# Editing a minibinder against a RovC-like DNA binding domain

The binder covers a largely helical face of the T6SS transcription factor RovC-like DNA binding domain-containing protein from Pseudomonadota. Leucines, methionines and other hydrophobic side chains fill the middle of this surface, with charged residues and a loop at its edges. Every structure and ranking here comes from a model's prediction, and none from an experiment.

Target sequence: MVTLAHLAGLNLRRAADGWHGVWQIDDITHQFWLSDAVPNTAAFYAVTLPLDSFLELRIHATRRLWRSLARRPPGLPIGILPEQLREWHILSLRALDANLRGESYRTIAEVLLGFRGTKEDFESDPSKNKARRLVAHGIRMMRGGYRLLLHYPVKVGKR

Starting binder: MKYNIELILKYLEKFKNDPDIFIFFLVIAFGIKQGKSLEDIIKELRKVFPSIVKEFEEALKEIRK

The predicted pose of the binder on its target:
Amino acid sequence: MVTLAHLAGLNLRRAADGWHGVWQIDDITHQFWLSDAVPNTAAFYAVTLPLDSFLELRIHATRRLWRSLARRPPGLPIGILPEQLREWHILSLRALDANLRGESYRTIAEVLLGFRGTKEDFESDPSKNKARRLVAHGIRMMRGGYRLLLHYPVKVGKR
Amino acid sequence: MKYNIELILKYLEKFKNDPDIFIFFLVIAFGIKQGKSLEDIIKELRKVFPSIVKEFEEALKEIRK
């Protein structure tokens, strides 16, 4: 059970869709969204982790939040993304840019993923679906998904 | 000011190991692709990364010299 008002350095702001929490402790900033909060009462809270391309980032944020709540060292900063995830974001941005210029998925796979082969080879190659996923992620980011990077939302619900 | 995706990609590579700066430039890149002005994006970024925004705005003034 947690009483939010007892977290020294916590700022809660009421928003249209719940509460936005910023908790600053020991040079660490935790950000979370609460769909429902009882700040002055001990309550059970749970973290919701959508299974999307930000999952590992959110897992790291959740672990750091828990370690601060448990008064343990937080580990590495959440923004130190695994190299693969950092490369994924960069590749998705490049794929989005190419897609907006009208480049084909084959060209995207050739330039960004190293595909080599015929058009027929491409139709069954794993890089075809990877190129499609990179572009789809880039589009989701462009259409508002990038705001999740600002609000690494450890989505918390009162239970 | 003209927004150059290649310049943003250069900074993403350069600051790959600085998580706050990396995220800062990711948000700029995708916000610009969405069609937002840099001013509106910086307003959002200032709420989360006030020190980085200050340094970014100072660097823009130096470039204009």
């Amino acid at each position: 059970m947690v009483t939010l008002a007892h977290l020294a350095g916590l700022n809660l702001r009421r928003a249209a869709d719940g509460w936005h929490g910023v908790w600053q402790i020991d040079d660490i900033t935790h950000q979370f969204w609460l769909s429902d909060a009882v700040p002055n009462t001990a309550a059970f809270y749970a973290v919701t982790l959508p299974l999307d391309s930000f999952l590992e980032l959110r897992i790291h944020a959740t672990r750091r939040l828990w370690r601060s709540l448990a008064r343990r060292p937080p580990g590495l900063p959440i923004g130190i993304l695994p190299e693969q995830l950092r490369e994924w974001h960069i590749l998705s941005l490049r794929a989005l840019d190419a897609n907006l210029r009208g480049e084909s998925y084959r060209t995207i796979a050739e330039v960004l993923l190293g595909f080599r082969g015929t058009k027929e080879d491409f139709e069954s190659d794993p890089s075809k679906n990877k190129a499609r996923r990179l572009v789809a992620h880039g589009i989701r980011m462009m259409r508002g998904g990038y705001r999740l990077l600002l609000h690494y939302p450890v989505k918390v619900g009162k239970r | 000011m003209k927004y150059n995706i290649e310049l943003i990609l250069k900074y993403l590579e350069k600051f790959k190991n600085d998580p706050d700066i990396f995220i800062f430039f990711l948000v700029i890149a995708f916000g610009i692709k969405q069609g937002k002005s840099l001013e509106d994006i910086i307003k959002e970024l200032r709420k989360v990364f006030p020190s980085i925004v200050k340094e970014f705005e100072e660097a823009l003034k130096e470039i204009r010299k």

The binder has three helices and 65 residues, and all higher residue numbers belong to the target. Each trial edits the best design so far, called the parent, and is compared with it.

## E13I + F30Y + K36Q

What comes of editing helix 1, helix 2 and a loop together?

The design ranks level with the parent, which stays. I13 only brushes target I90, as E13 does, and Y30 fills the same pocket as F30, lined by L93, L96, G138, M141, M142 and Y146. Q36 trades a like charge near R147 for a hydrogen bond to Y146, but binder E44 loses its salt bridge to R147. Gains and losses may cancel.

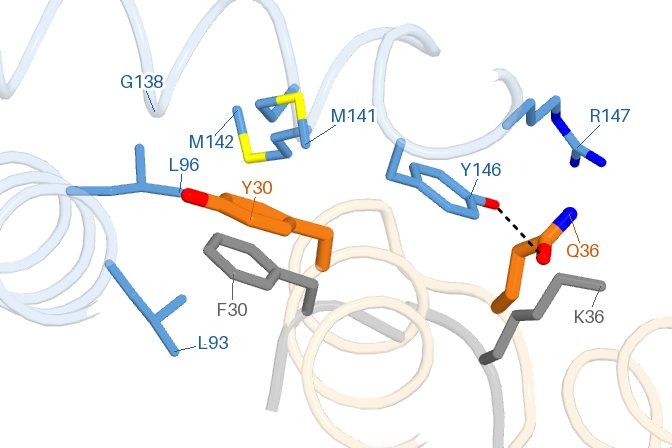
F30Y and K36Q near target L93, M142, Y146 and R147, with old side chains gray, new ones orange and target residues blue. These views use one predicted model apiece and draw its polar contacts as dashes; a bond that most other predictions lack is treated as absent in the text.

## P19L + F30I + V48R

How do two aliphatic residues in helix 2 and an arginine in helix 3 fare?

They rank far lower, and the model cannot place the binder reliably. Isoleucine may underfill the pocket around F30, while arginine puts a charge where V48 meets hydrophobic target L150. P19's contact with G79 could matter too.

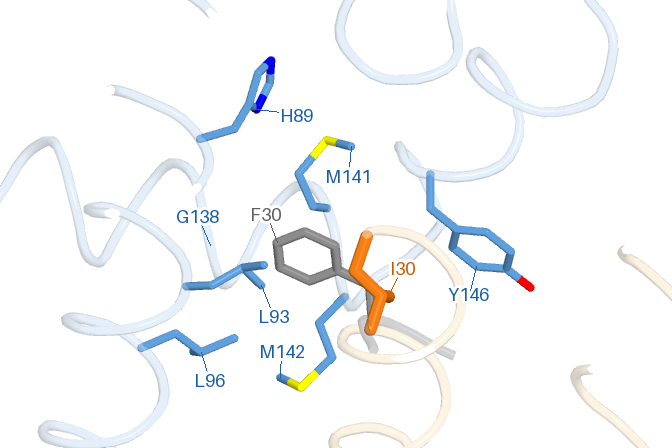
F30I among target L93, L96, M141, M142 and Y146.

## N17D + F30Y + K36R

What happens when two loop edits accompany tyrosine at 30?

This design ranks higher and becomes the parent. D17 turns a hydrogen bond with target R86 into a salt bridge, and Y30 keeps the pocket contacts. R36 hydrogen-bonds to Y146, though it remains near the like-charged R147. The new polar pairings plausibly help, but neither is tested alone.

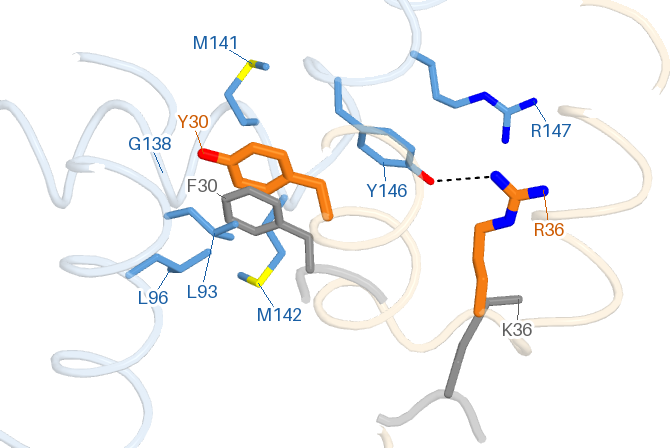
F30Y and K36R beside target M142, Y146 and R147.

## Y30F + K33Y

What if helix 2 carries its tyrosine at 33 instead of 30?

The ranking holds steady, so the parent stays. F30 touches the same residues as Y30. Y33 extends the lysine's contacts to target L93 and L100, but exchanges a salt bridge to D97 for a hydrogen bond.

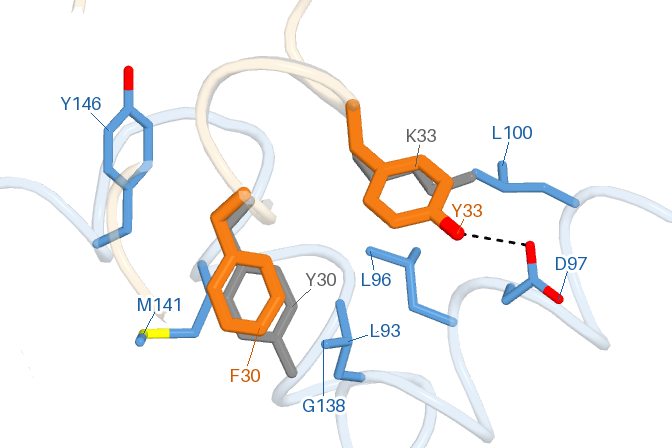
Y30F and K33Y with target L93, L96, D97, L100 and Y146.

## Q34E + E44M

Does moving a negative charge from helix 3 to helix 2 matter?

The design ranks about the same and is not kept. E34 retains the hydrogen bond to target Y146, leaves M142 and forms a salt bridge with R147. M44 still touches L150 but gives up its own bridge, so R147 essentially changes partners.

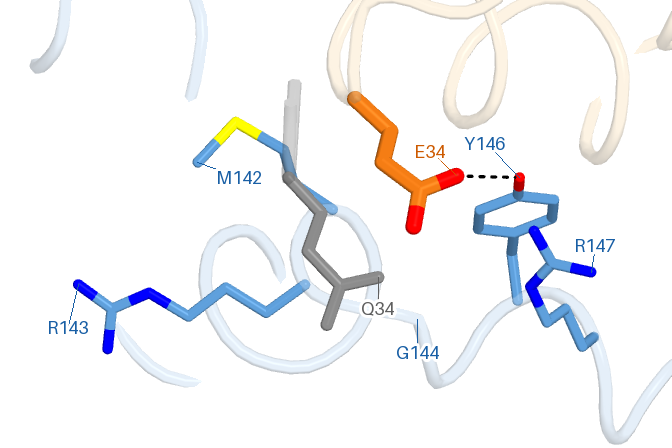
Q34E near target M142, Y146 and R147.

## F22D + Y30V

What follows when two helix 2 rings become smaller side chains?

The design ranks far lower, with no dependable binding arrangement predicted. In the parent, F22 rests against target R86, H89 and I90, and Y30 fills the pocket. Aspartate and valine probably cover too little of this surface, though their effects cannot be separated.

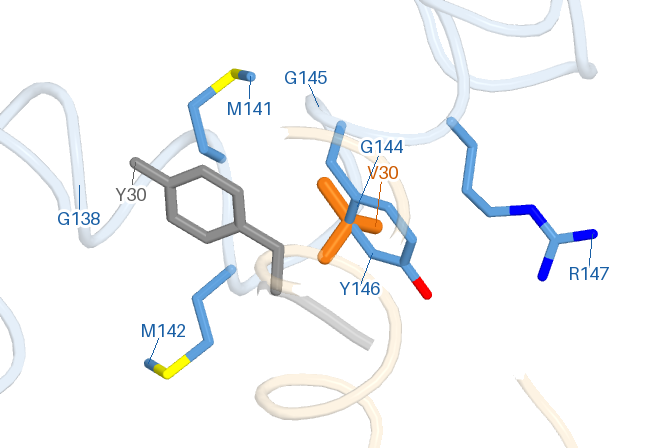
Y30V laid onto the earlier design's pose, near target M141, M142 and Y146.

## L9E + P19R + K33N

How does the design respond to new polar residues in helices 1 and 2?

It ranks far lower, and its placement is uncertain. Glutamate brings a charge to where L9 meets target L93, arginine may be repelled by R86, and asparagine cannot reproduce K33's salt bridge to D97. Any of these could contribute.

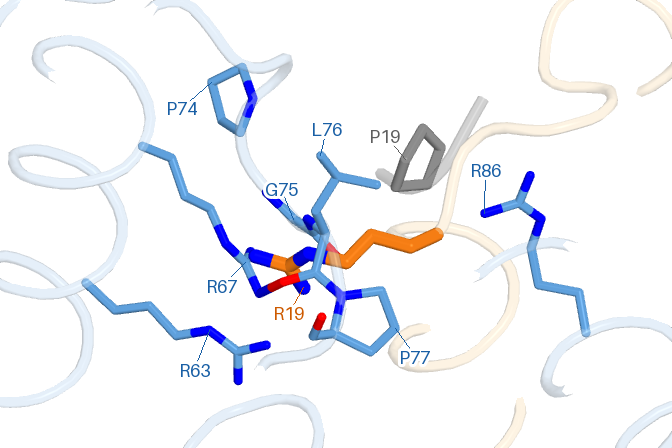
P19R laid onto the earlier design's pose, near target P74, P77 and R86.

## I23F + L26W + R36D

What do larger helix 2 residues and a reversed loop charge do?

Together they rank far lower, and the model settles on no trustworthy complex. The parent's L26 lies against target H89 and L149, with I23 grazing L149 and L150, so the new rings may crowd this patch. Aspartate is probably too short for R36's hydrogen bond to Y146.

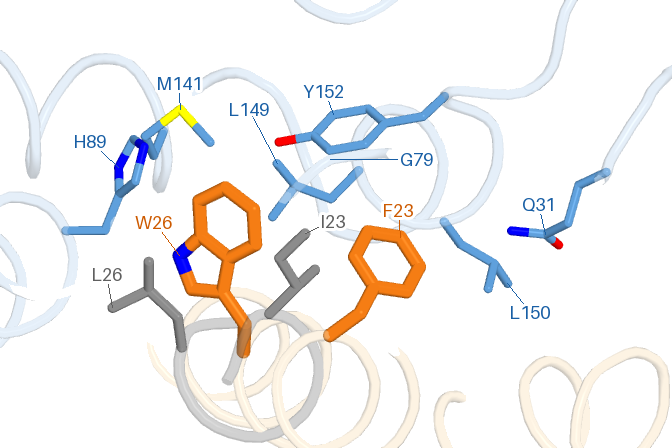
L26W and I23F near target H89, L149, L150 and Y152.

## Y30F + Q34E + E44Q

Where do these edits in helices 2 and 3 leave the design?

It ranks alongside the parent, which stays. F30 preserves the pocket contacts, and E34 gains a salt bridge to target R147 as Q44 loses one. Again, relocating that bridge brings no evident net benefit.

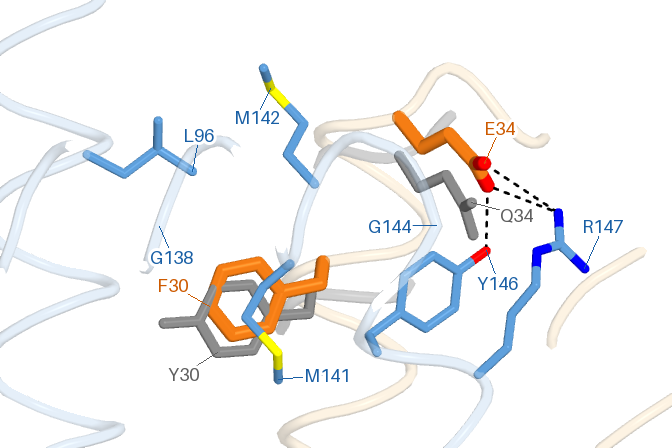
Y30F and Q34E with target M141, M142, Y146 and R147.

## L9Q + P19Q + Q34E

How do glutamines in helices 1 and 2 combine with glutamate at 34?

The combination ranks higher and is the new parent. Where P19 only grazes target R86, Q19 rests against it and hydrogen-bonds to the backbone of I80 and L81. Q9 keeps L93 but leaves R94, and E34 takes over the R147 salt bridge from E44. Q19 is a likely contributor, since an amide can pair with exposed loop backbone and proline's side chain cannot.

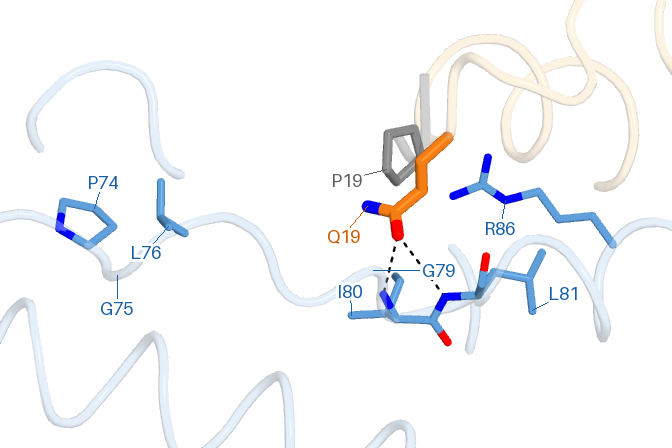
P19Q beside target G79, I80, L81 and R86.

## L12V + Y30F + E44M

What results from one hydrophobic replacement in each helix?

The design ranks lower. V12 retreats from target I90, F30 keeps the pocket contacts, and M44 touches R147 as well as L150. Elsewhere, binder Q19 loses its bond to I80 and F22 leaves H89, while D17 regains a salt bridge to R86. These mixed changes single out no cause.

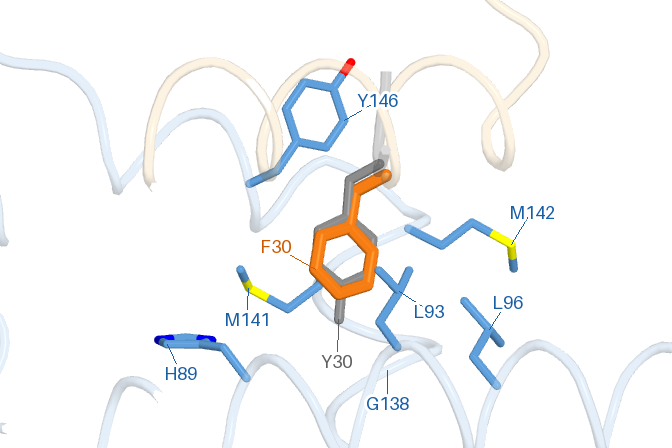
Y30F among target H89, L93, M141, M142 and Y146.

## L12V + K33Y

What about pairing that helix 1 valine with tyrosine at 33?

This pair ranks higher and is carried forward. V12 only skims target I90 and L93, and D17 again bridges to R86. Y33 adds L96 and L100 to the lysine's contacts and hydrogen-bonds to D97 in place of the salt bridge. A ring with a hydroxyl seems suited to this hydrophobic patch with an acidic edge, although K33Y brings no gain alongside Y30F earlier, so context may matter.

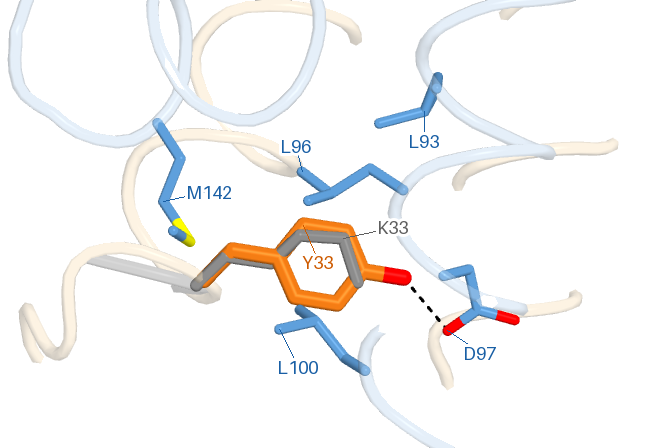
K33Y with target L93, L96, D97, L100 and M142, the old binder laid onto the new pose.

## Y33H + E34W + E44L

How do two different rings in helix 2 and a leucine in helix 3 compare?

They rank far lower. H33 loses target L93 and the hydrogen bond to D97. W34 lies against M142 and R143, abandoning the polar bonds to Y146 and R147. L44's contact with L150 apparently cannot compensate.

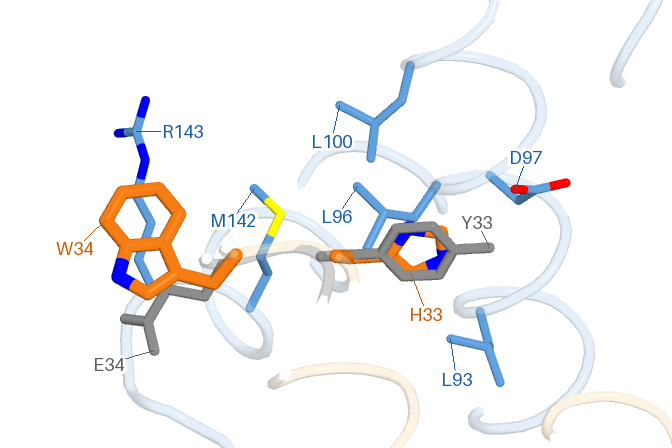
Y33H and E34W near target D97, M142 and R143, the old binder laid onto the new pose.

## Q19P + Y30F + Y33R

What happens when helix 2 regains two starting residues and takes an arginine?

The variant ranks lower. P19 touches target P77 but lacks the bonds that the parent's Q19 makes to the G79 and L81 backbone. F30 loses G138, and R33 forms a salt bridge with D97 while giving up L96 and L100. The bridge seems not to offset these losses.

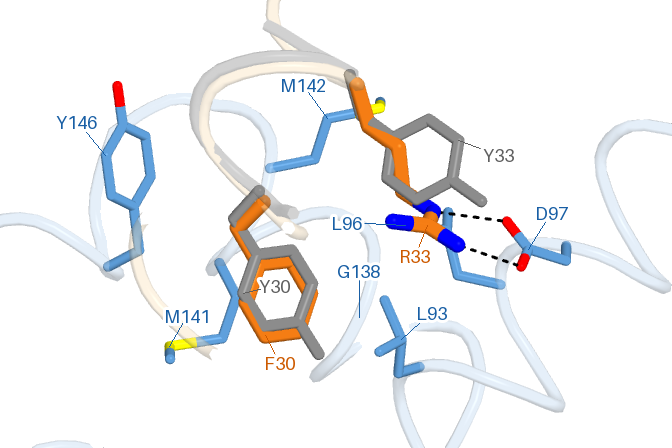
Y30F and Y33R near target L93, D97 and M142, the old binder laid onto the new pose.

## Q19P + Y30F + R36K

And if the same two reversions come with lysine in the loop?

That ranks far lower. F30 keeps the pocket contacts, but P19 meets target G79 and I80 without hydrogen bonds. K36 loses the bond to Y146 while staying near positive R147. Losing polar anchors at both ends of helix 2 is a plausible explanation.

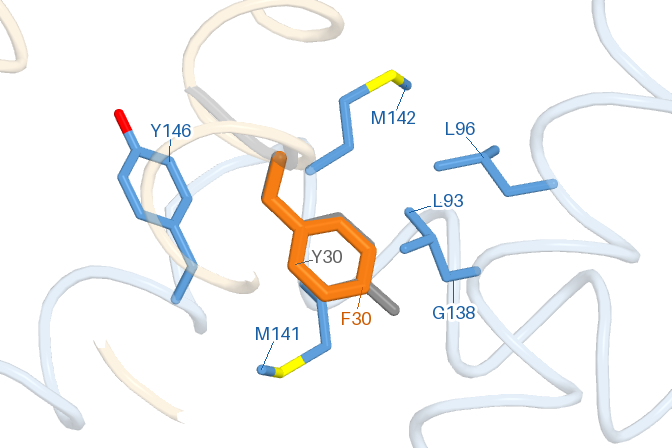
Y30F with target L93, M142 and Y146, the old binder laid onto the new pose.

## E13V + V27I

How do branched hydrophobic residues fare at these sites in helices 1 and 2?

They rank lower. In this parent, E13 lies against target I90 and forms a salt bridge with R94, whereas V13 only brushes both. I27 adds L149 to its contacts with Y146 and L150. The lost bridge may outweigh that gain, or the larger residue may fit less well.

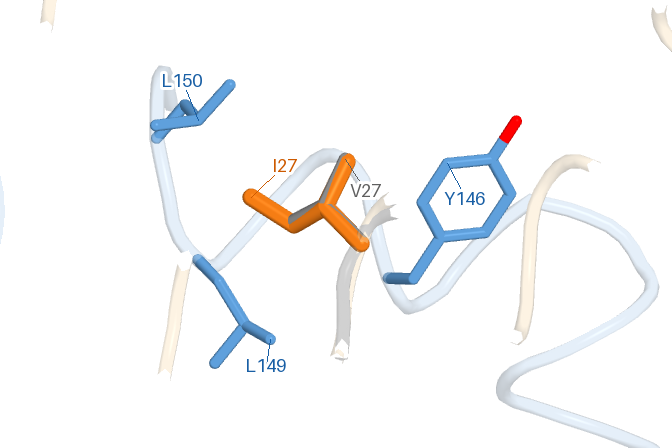
V27I beside target Y146, L149 and L150, the old binder laid onto the new pose.

## Q9E + K16G + Q19P

What follows from an acid in helix 1, a loop glycine and proline at 19?

The design ranks far lower, and the binder shifts on the target. E9 leaves L93. G16 loses K16's salt bridge to E87 and backbone hydrogen bond to R86, while P19 merely grazes L81. Binder E13 also parts from R94, suggesting that this whole side loosens.

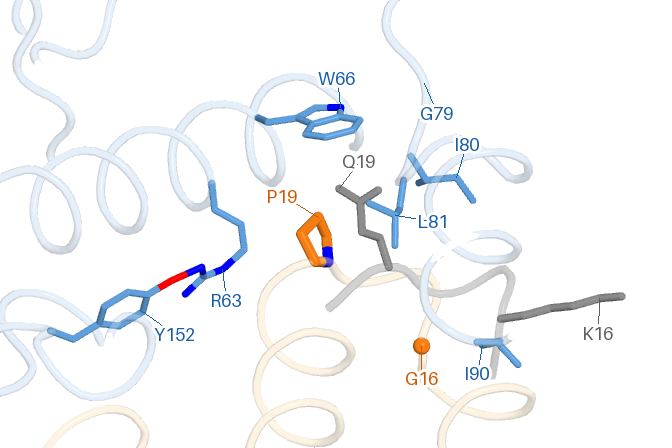
Q19P and K16G near target G79, I80, L81 and I90.

## E34K + E44K + K47R

What does more positive charge on helices 2 and 3 do?

The result ranks far lower. K34 loses the bonds to target Y146 and R147, and both new lysines sit near R147's positive charge, making repulsion a likely cause. R47, like K47, makes little contact.

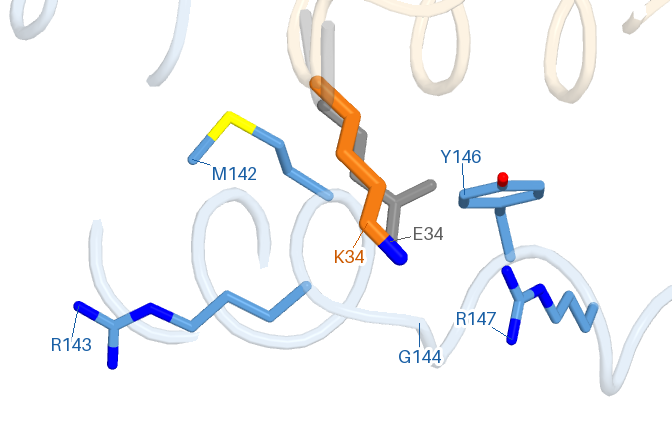
E34K near target M142, Y146 and R147, the old binder laid onto the new pose.

## F22Y + Y30F + E44V

What if a helix 2 hydroxyl moves from 30 to 22, with valine at 44?

The design ranks far lower. Y22 hydrogen-bonds to the backbone of target R86 but loses L81 and H89, so its hydroxyl may displace the ring. F30 loses M142, V44 only skims L150, and binder R36 no longer bonds to Y146.

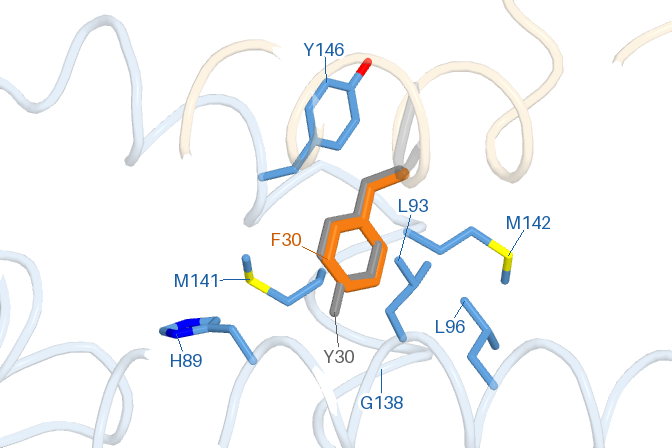
Y30F among target L93, M142 and Y146, the old binder laid onto the new pose.

## What the target wants

The best design carries L9Q + L12V + N17D + P19Q + F30Y + K33Y + Q34E + K36R. It ranks far higher than the start, and its interface is predicted with confidence.

Final binder: MKYNIELIQKYVEKFKDDQDIFIFFLVIAYGIYEGRSLEDIIKELRKVFPSIVKEFEEALKEIRK

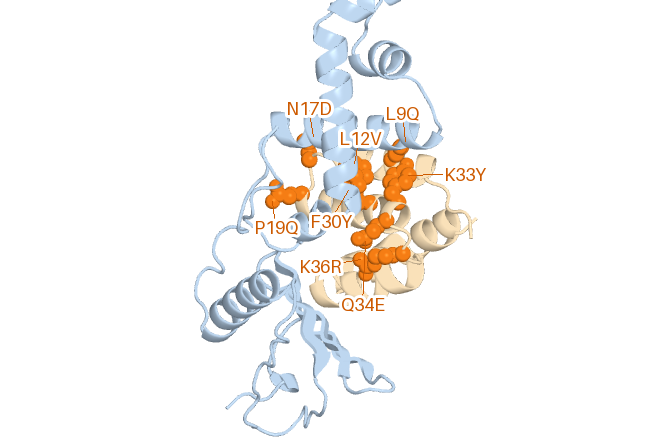
The final complex, with the target pale blue, the binder pale orange and side chains that differ from the start as orange spheres.

The predictions favor a hydrophobic core on helix 2: phenylalanine at 22 against target L81, H89 and I90, modest aliphatic residues at 23, 26 and 27 along L149 and L150, and an aromatic ring at 30 in the pocket by M141 and M142. Tyrosine at 33 covers L96 and L100 while bonding to D97.

Around that core, they favor matched polar partners: binder E13 with target R94, K16 with E87, D17 with R86, Q19 with the G79 and L81 backbone, E34 with Y146 and R147, and R36 with Y146.

They disfavor designs that shrink the rings at 22 and 30, enlarge 23 and 26, return proline to 19, or place lysines at 34 and 44 near R147. Because every trial combines edits, these preferences are inferences from whole designs.